Q: The target is a reductase C-terminal domain-containing protein from a Gammaproteobacteria bacterium: MPWFWSDQFDLKLVIVGVSHGYDTVILRGAPASRSFSACYLRGGELIAIDTVNAPKDQMAARKLIAAHVRPSPDKLADPAIPLKDTF

The starting antibody Fv has heavy (HC) and light (LC) chains, each numbered sequentially: VH: EVQLVESGGGLIQPGGSLRLSCSASEFTVKRYDMTWVRQAPGKGLEWVSIIYVYGYTLYADSVKGRFSISRDDSRNTLYLQMNSLRAEDTAVYYCARALRRGSGDYYHYDVVIWGQGTMVTVSS VL: QSALTQPPSASGSPGQSVTISCTGTRSDIGGFDFVSWYQQHPGKAPKLIISEVNKRPSGVPARFSGSKSGNRASLTVSGLQTEDEADYYCSSPNVDSPLSVFGTGTKVTVL

Structure prediction before any mutation:
């Protein structure tokens, strides 16, 4: 049974940015976990992040998306690297 | 030429199970947010479930815990597993491709590509 | 979960205008600018005709327009044609629901 789907507390998905037009999705963490982010890229630019119980990524993402950053895909995929350190 | 074709509907008794399938042509299912929308006979539309490109799922309260959305990337197919069916689940079920609108902690999607629908009848 | 309220029917002659209301609350229509409208001909799947209150997807005729004021959204079909005879549904996010909600539907008859 995936813990992601049967928790006593609702998992909170917060969408930061607008993902329309993305060409790549990079995961930070595993979707089966209780905490992960899905990062949407267009031409290397971070345009949106879906955060699931990931408040640090949620808070950091707003500034990075607004700044039109181009993060390294390998660093972006590593949840141990803070988002601010991926570009 | 982009198409979605549902199958697997039929007549089932309350408490039974069915699995709906949805085959896609001219696009790859795993690259898009995909959804099921249903319409009871003579009634309006109701969102049932959505699966995001990265595998996260949401369900209407009326089906949560009973229905499960999934996909098989090798077959380019979306599924809806329906368990513990009830008479109120009787509807035409549409497979569809969604397009996200907006951001934040609210979830809005336009349904931009619809299948033809498959009928599920739950009769006691 | 409450559906958004629409009149059950509306009618007009070819060339006239028909306006369909979609009434919600501050928890849906009043709180968001994400009203969508769908057209459904008998025996067919719905088709998206208005997005984000007033945006027309590619291929939707300009005679379809949308608007919103407070808790009410409207779809106007101007220059009514016989192929516009269909059911019309609105949709909006709602703060109390995990998924968006649809309106009750309006059957438009072309006289």
């Amino acid at each position: 049974m995936p813990w992601f789907w049967s928790d006593q507390f609702d998992l909170k998905l917060v969408i930061v940015g607008v993902s329309h037009g993305y060409d790549t999705v990079i995961l930070r963490g595993a979707p089966a976990s209780r905490s992960f982010s899905a990062c949407y890229l267009r031409g290397g630019e971070l345009i949106a992040i879906d955060t699931v119980n990931a408040p640090k990524d949620q808070m950091a993402a707003r500034k990075l998306i607004a700044a039109h950053v181009r993060p390294s895909p390998d660093k972006l995929a590593d949840p141990a690297i803070p988002l601010k350190d991926t570009f | 030429e982009v198409q979605l074709v549902e199958s697997g509907g039929g007549l089932i008794q309350p408490g039974g199970s069915l699995r709906l399938s949805c085959s896609a042509s001219e696009f790859t299912v795993k690259r898009y947010d995909m959804t099921w929308v249903r319409q009871a006979p003579g009634k309006g539309l109701e969102w049932v479930s959505i699966i995001y490109v990265y595998g996260y799922t949401l369900y209407a309260d009326s089906v949560k815990g009973r229905f499960s959305i999934s996909r098989d990337d090798s077959r380019n197919t979306l599924y809806l597993q329906m368990n513990s069916l009830r008479a109120e689940d009787t509807a035409v079920y549409y497979c569809a491709r969604a397009l996200r609108r907006g951001s934040g902690d609210y979830y809005h999607y336009d349904v931009v590509i619809w299948g033809q629908g498959t009928m599920v009848t739950v009769s006691s | 979960q409450s559906a958004l309220t629409q009149p059950p029917s509306a009618s007009g002659s070819p060339g006239q205008s028909v306006t369909i209301s979609c009434t919600g609350t501050r928890s849906d229509i009043g709180g968001f600018d994400f009203v969508s409208w769908y057209q459904q001909h008998p025996g067919k799947a719905p088709k998206l005709i208005i997005s984000e209150v007033n945006k027309r997807p590619s291929g939707v005729p300009a005679r379809f327009s949308g608007s919103k004021s407070g808790n009410r959204a409207s779809l106007t079909v101007s220059g009514l044609q016989t192929e516009d005879e269909a059911d019309y549904y609105c949709s909006s996010p709602n703060v109390d629901s995990p998924l968006s909600v649809f309106g009750t539907g309006t059957k438009v008859t072309v006289l």

A: All structures and effects on binding here are model predictions, with no measurement behind them.

Q: HC Tyr56 rests against target Phe36 and Val52, while HC Gly102 grazes target Ile15 and Gly17. What do HC Y56G and G102A do?

A: The modelled interface deteriorates, and the antibody cannot be placed reliably. Losing the ring probably uncovers a hydrophobic patch, though either mutation could be responsible.

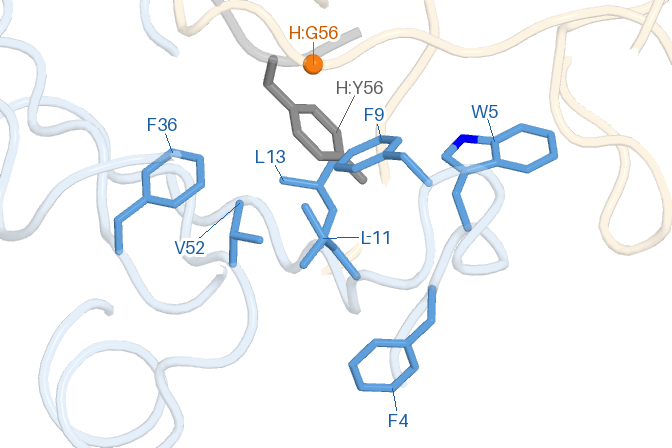
HC Y56G, with the old side chain gray, the new residue orange, and target residues including Phe36 and Val52 blue. Each close-up shows one of several predicted models, with close polar atoms joined by dashes; only those that persist from model to model count as bonds in the text.

Q: What about HC Y56D and G102S at those same positions?

A: Again the modelled interface deteriorates, with no dependable pose. Aspartate's charge is probably a poor match for target Phe36 and Val52, but the serine may contribute.

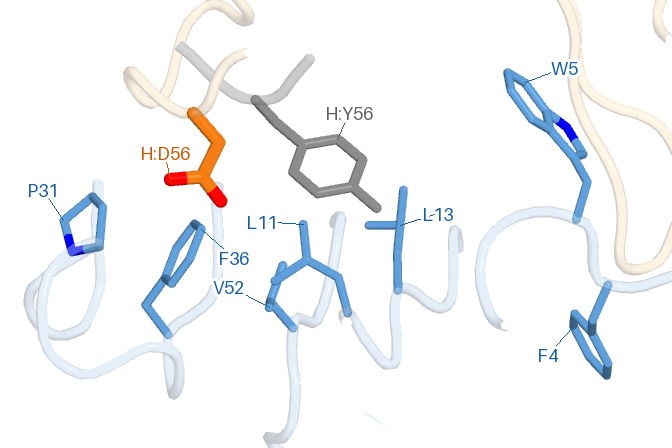
HC Y56D with target Leu11, Phe36 and Val52.

Q: HC Tyr54 sits among target Leu27, Phe36, Ala38 and Tyr40 and hydrogen-bonds to target Asp50. HC Arg100 forms a salt bridge with that aspartate and touches target Ile15. How do HC Y54I and R100P fare?

A: They make the modelled interface deteriorate. No clear binding mode emerges, plausibly because target Asp50 loses both polar partners.

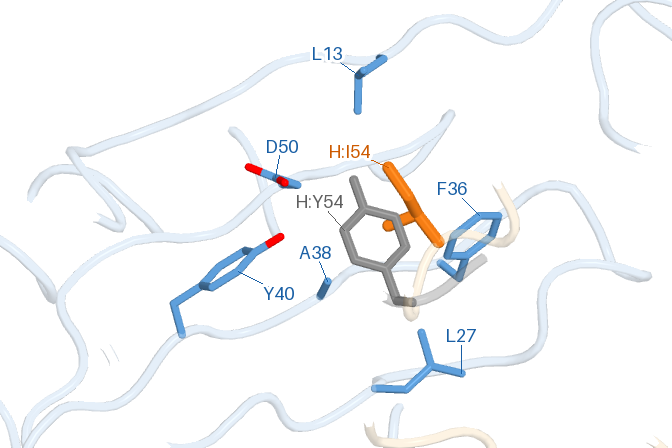
HC Y54I with target Phe36, Tyr40 and Asp50.

Q: HC Tyr107 lies against target Leu13. What if HC Y107L is paired with R100L, replacing the salt-bridging arginine?

A: The modelled interface deteriorates, so the starting design stays. The pose is uncertain, but leucines can replace neither the charge nor the aromatic ring, and either loss may matter.

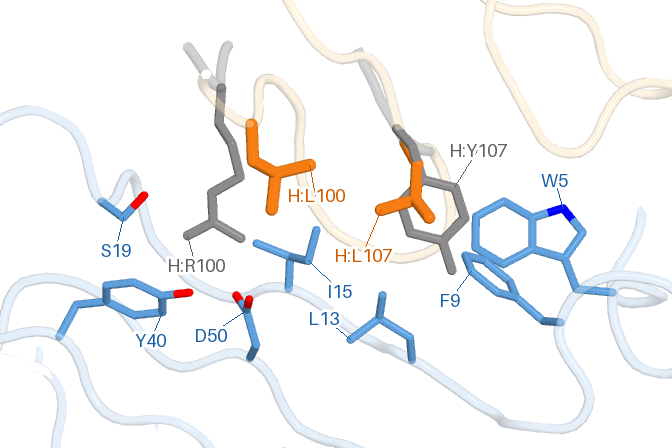
HC R100L and Y107L with target Leu13, Ile15 and Asp50.

Q: LC Pro98 has no steady target contact, and HC Tyr56 covers target Phe36 and Val52. What comes of HC Y56F with LC P98Y?

A: The modelled interface improves, making this the best design so far. HC Phe56 keeps both contacts and adds target Leu11. LC Tyr98 hydrogen-bonds to the backbone of target Leu11 and Leu13 and leans on the latter. Phenylalanine seems to suit the nonpolar patch, while tyrosine reaches backbone groups that proline cannot, though their contributions cannot be separated.

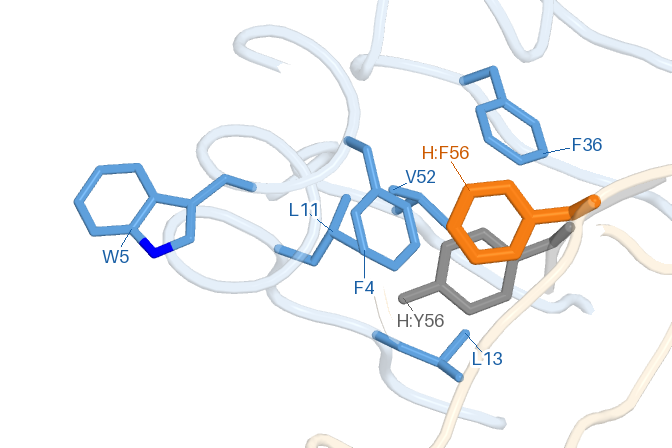
HC Y56F with target Leu11, Phe36 and Val52.

Q: In that design, HC Arg31 touches target Tyr22 and hydrogen-bonds to it through both backbone and side chain. What does HC R31I do?

A: It causes the modelled interface to deteriorate. Isoleucine keeps only the bond from its own backbone, and the pose shifts, with HC Val53 trading target Tyr22 for Val25. Arginine's long polar side chain probably helps hold this edge in place.

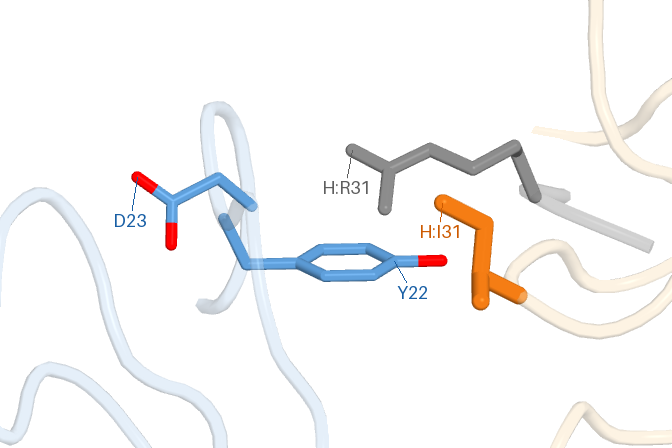
HC R31I with target Tyr22 and Asp23.

Q: HC Leu99 only brushes target His20. What happens with HC L99G?

A: The modelled interface improves, and the mutation is carried forward. Glycine makes no steady contact, while HC Val53 and Ser103 lose their packing against target Tyr40 and Gly17, respectively. The contacts do not explain the gain; perhaps glycine lets CDR-H3 adopt a more comfortable shape.

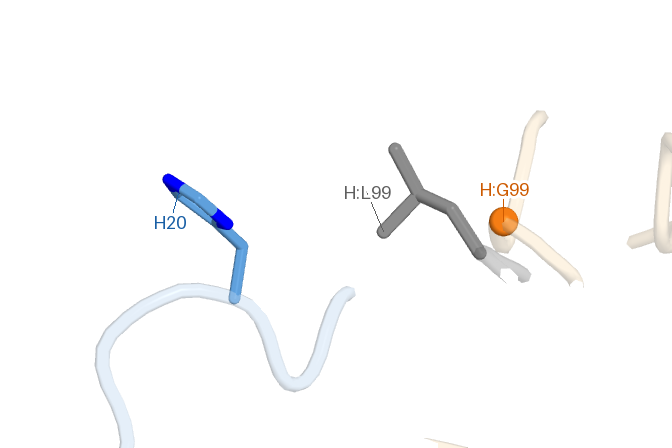
HC L99G with target His20.

Q: LC Tyr98 now touches target Gln8 and Leu11, bonding to the Gln8 backbone, while LC Ser97 has no stable contact. What about LC S97R with Y98D?

A: With this pair, the modelled interface deteriorates. The arginine finds no steady partner, and the aspartate only skims target Leu11, probably being too short to stand in for tyrosine.

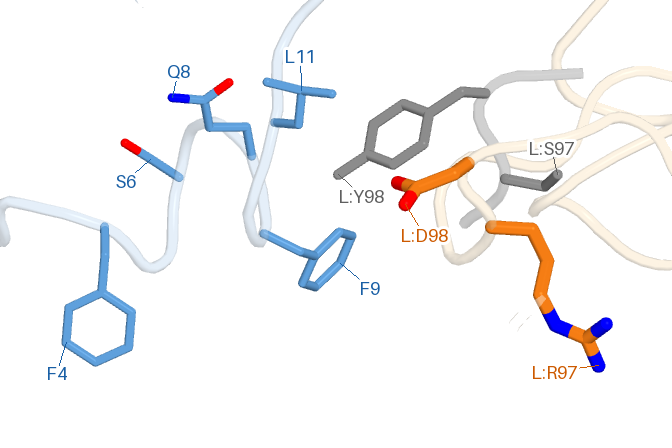
LC Y98D and S97R with target Gln8, Phe9 and Leu11.

Q: HC Arg100 contacts target Ile15, pairs with Asp50 and now bonds to the Gly17 backbone. What does HC R100P do alone?

A: The modelled interface deteriorates. Proline makes no lasting contact, the pose shifts, and HC Tyr109 leaves target Ile15. Neighboring HC Arg101 takes over the Ile15 contact and the salt bridge, apparently without making up the loss.

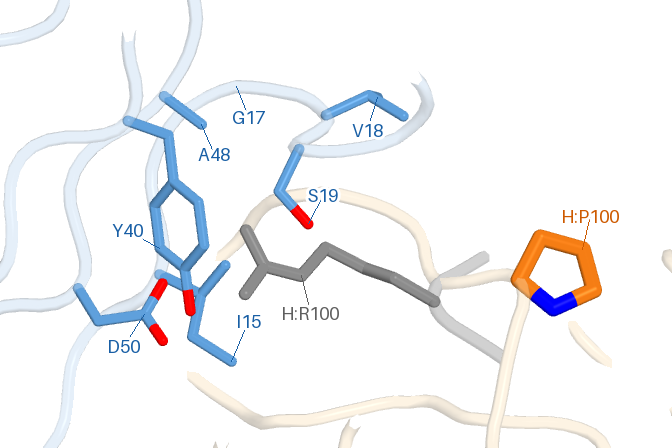
HC R100P with target Ile15, Gly17 and Asp50.

Q: HC Tyr52 presses against target Leu13, and HC His108 has no consistent target contact. How does the variant with HC Y52F and H108Q fare?

A: Its modelled interface improves, and it becomes the best design so far. Phenylalanine still meets target Leu13, and glutamine gains no steady contact, so the contacts offer no clear explanation. A hydroxyl may be unhelpful beside leucine, or glutamine may act through loop shape.

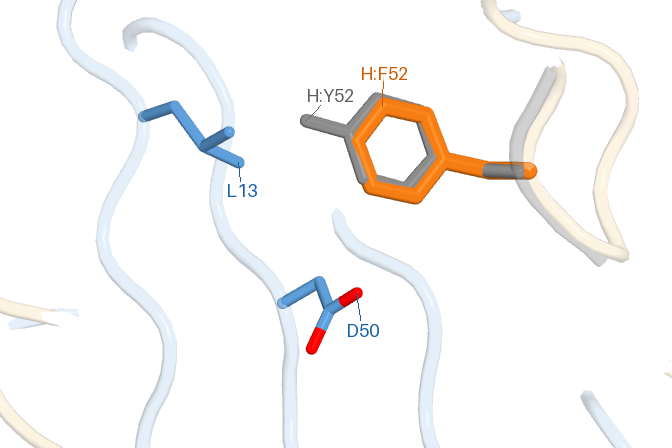
HC Y52F with target Leu13 and Asp50.

Q: HC Tyr54 still lies among target Leu27, Phe36, Ala38 and Tyr40, bonded to Asp50. What about HC Y54F?

A: The modelled interface deteriorates sharply, leaving no trustworthy pose. Only the hydroxyl is removed, which suggests that its hydrogen bond to target Asp50 is a key anchor.

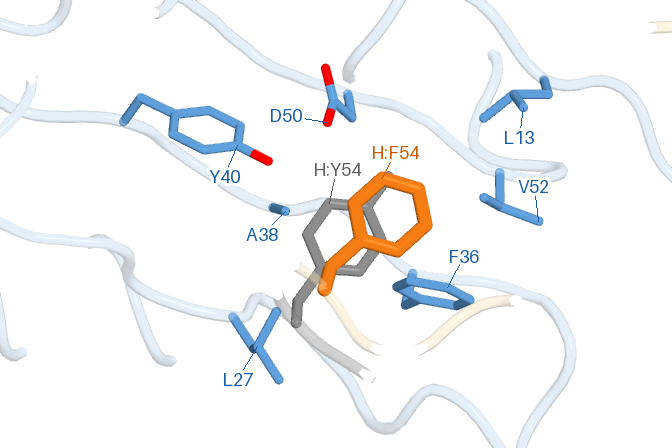
HC Y54F with target Leu27, Phe36, Tyr40 and Asp50.

Q: HC Leu58 rests on target Gln8. What follows from HC L58Y?

A: The result is a large deterioration of the modelled interface. Tyrosine still touches target Gln8, but the pose shifts and, despite new contacts elsewhere, HC Tyr54 loses target Leu27, Ala38 and Tyr40. The bulkier ring probably levers that anchor out of place.

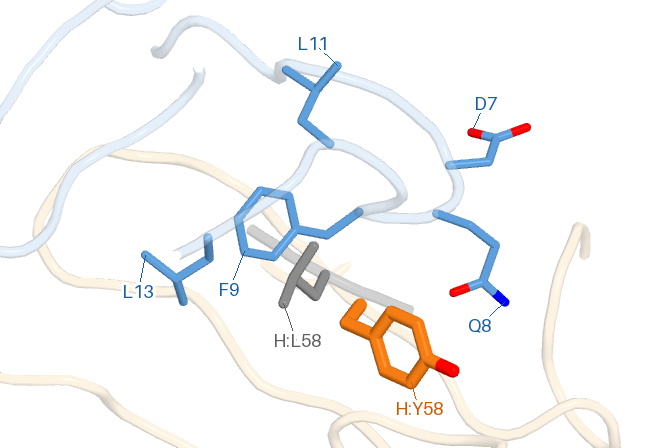
HC L58Y with target Gln8, Phe9 and Leu11.

Q: HC Phe56 touches target Leu11, Pro31, Phe36 and Val52. LC Tyr98 lies along target Gln8, Phe9 and Leu11, bonding to their backbone. What do HC F56M and LC Y98K do?

A: Together they make the modelled interface deteriorate. Methionine keeps only target Phe36 and Val52, lysine engages only target Leu11, and HC Tyr54 loses target Leu27. Flexible chains seem to cover these surfaces less fully than rings.

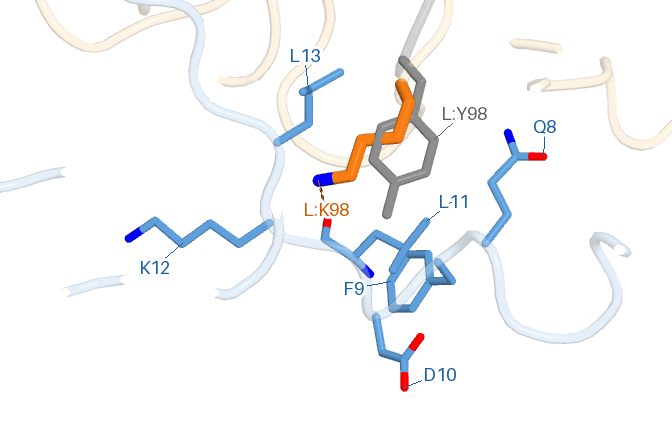
LC Y98K with target Gln8, Phe9 and Leu11.

Q: HC Asp105 makes glancing contact with target Val14 and Gln58. What is the effect of HC D105S?

A: The modelled interface holds about level, so the best design so far keeps aspartate. Serine grazes target Val14, the pose shifts, and LC Tyr98 loses its bond to the target Leu11 backbone. HC position 105 appears to contribute little.

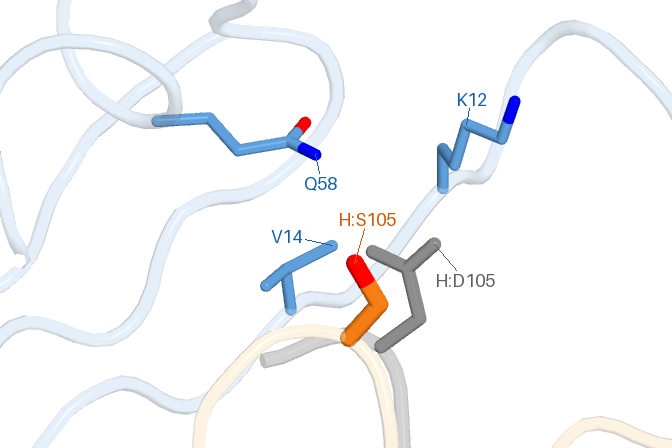
HC D105S with target Lys12, Val14 and Gln58.

Q: HC Leu58 meets target Gln8, and HC Tyr109 meets target Ile15. How about HC L58N with Y109M?

A: Here the modelled interface deteriorates severely. Asparagine just reaches target Trp5, and methionine has no steady contact. In the shifted pose, HC Tyr54 loses target Leu27 and Tyr40, and LC Tyr98 stops packing against target Leu11. Either original residue may help position those tyrosines.

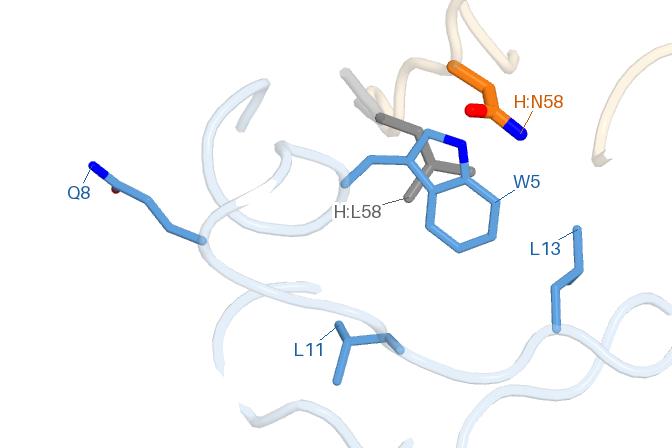
HC L58N with target Trp5 and Gln8.

Q: HC Phe56 covers target Leu11, Pro31, Phe36 and Val52, while HC Gly102 brushes target Gly17. What happens with HC F56D and G102S?

A: The modelled interface deteriorates greatly, and no reliable pose is found. Placing a charge on the hydrophobic patch is the likely cause, although the serine's effect is not isolated.

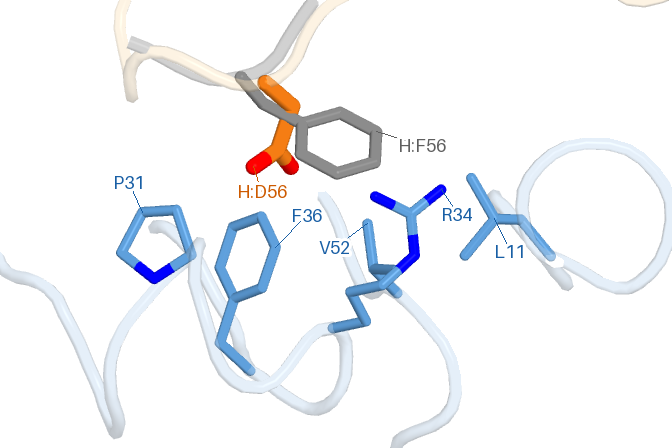
HC F56D, laid onto the earlier design's pose, with target Leu11, Pro31, Phe36 and Val52.

Q: Which design is best overall?

A: The one carrying HC Y52F, Y56F, L99G and H108Q with LC P98Y. Its modelled interface is greatly improved over the start and is confidently predicted. Its sequence is: VH: EVQLVESGGGLIQPGGSLRLSCSASEFTVKRYDMTWVRQAPGKGLEWVSIIFVYGFTLYADSVKGRFSISRDDSRNTLYLQMNSLRAEDTAVYYCARAGRRGSGDYYQYDVVIWGQGTMVTVSS VL: QSALTQPPSASGSPGQSVTISCTGTRSDIGGFDFVSWYQQHPGKAPKLIISEVNKRPSGVPARFSGSKSGNRASLTVSGLQTEDEADYYCSSPNVDSYLSVFGTGTKVTVL

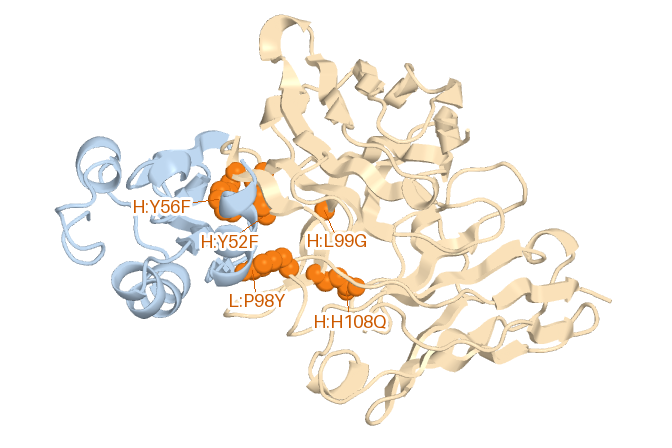
The final complex, with the target pale blue, the binder pale orange and side chains that differ from the start as orange spheres.

Q: What does this target want from a binder?

A: The predictions favor polar partners for target Asp50: a tyrosine with its hydroxyl at HC position 54 and an arginine at HC position 100. HC Arg31 holds target Tyr22, and a medium-sized nonpolar residue, HC Leu58, suits the spot beside target Gln8.

They also favor aromatic rings around that core: HC Phe56 on the target Phe36 and Val52 patch, HC Phe52 on target Leu13, HC Tyr107 and Tyr109 on target Ile15, and LC Tyr98 bonding to the backbone of target Gln8, Phe9 and Leu11. The evidence for these comes from paired mutations, whereas glycine at HC position 99 helps on its own, perhaps through loop shape.

The predictions argue against removing either partner of target Asp50, adding bulk at HC position 58, or replacing the rings at HC position 56 and LC position 98 with small, charged or flexible residues.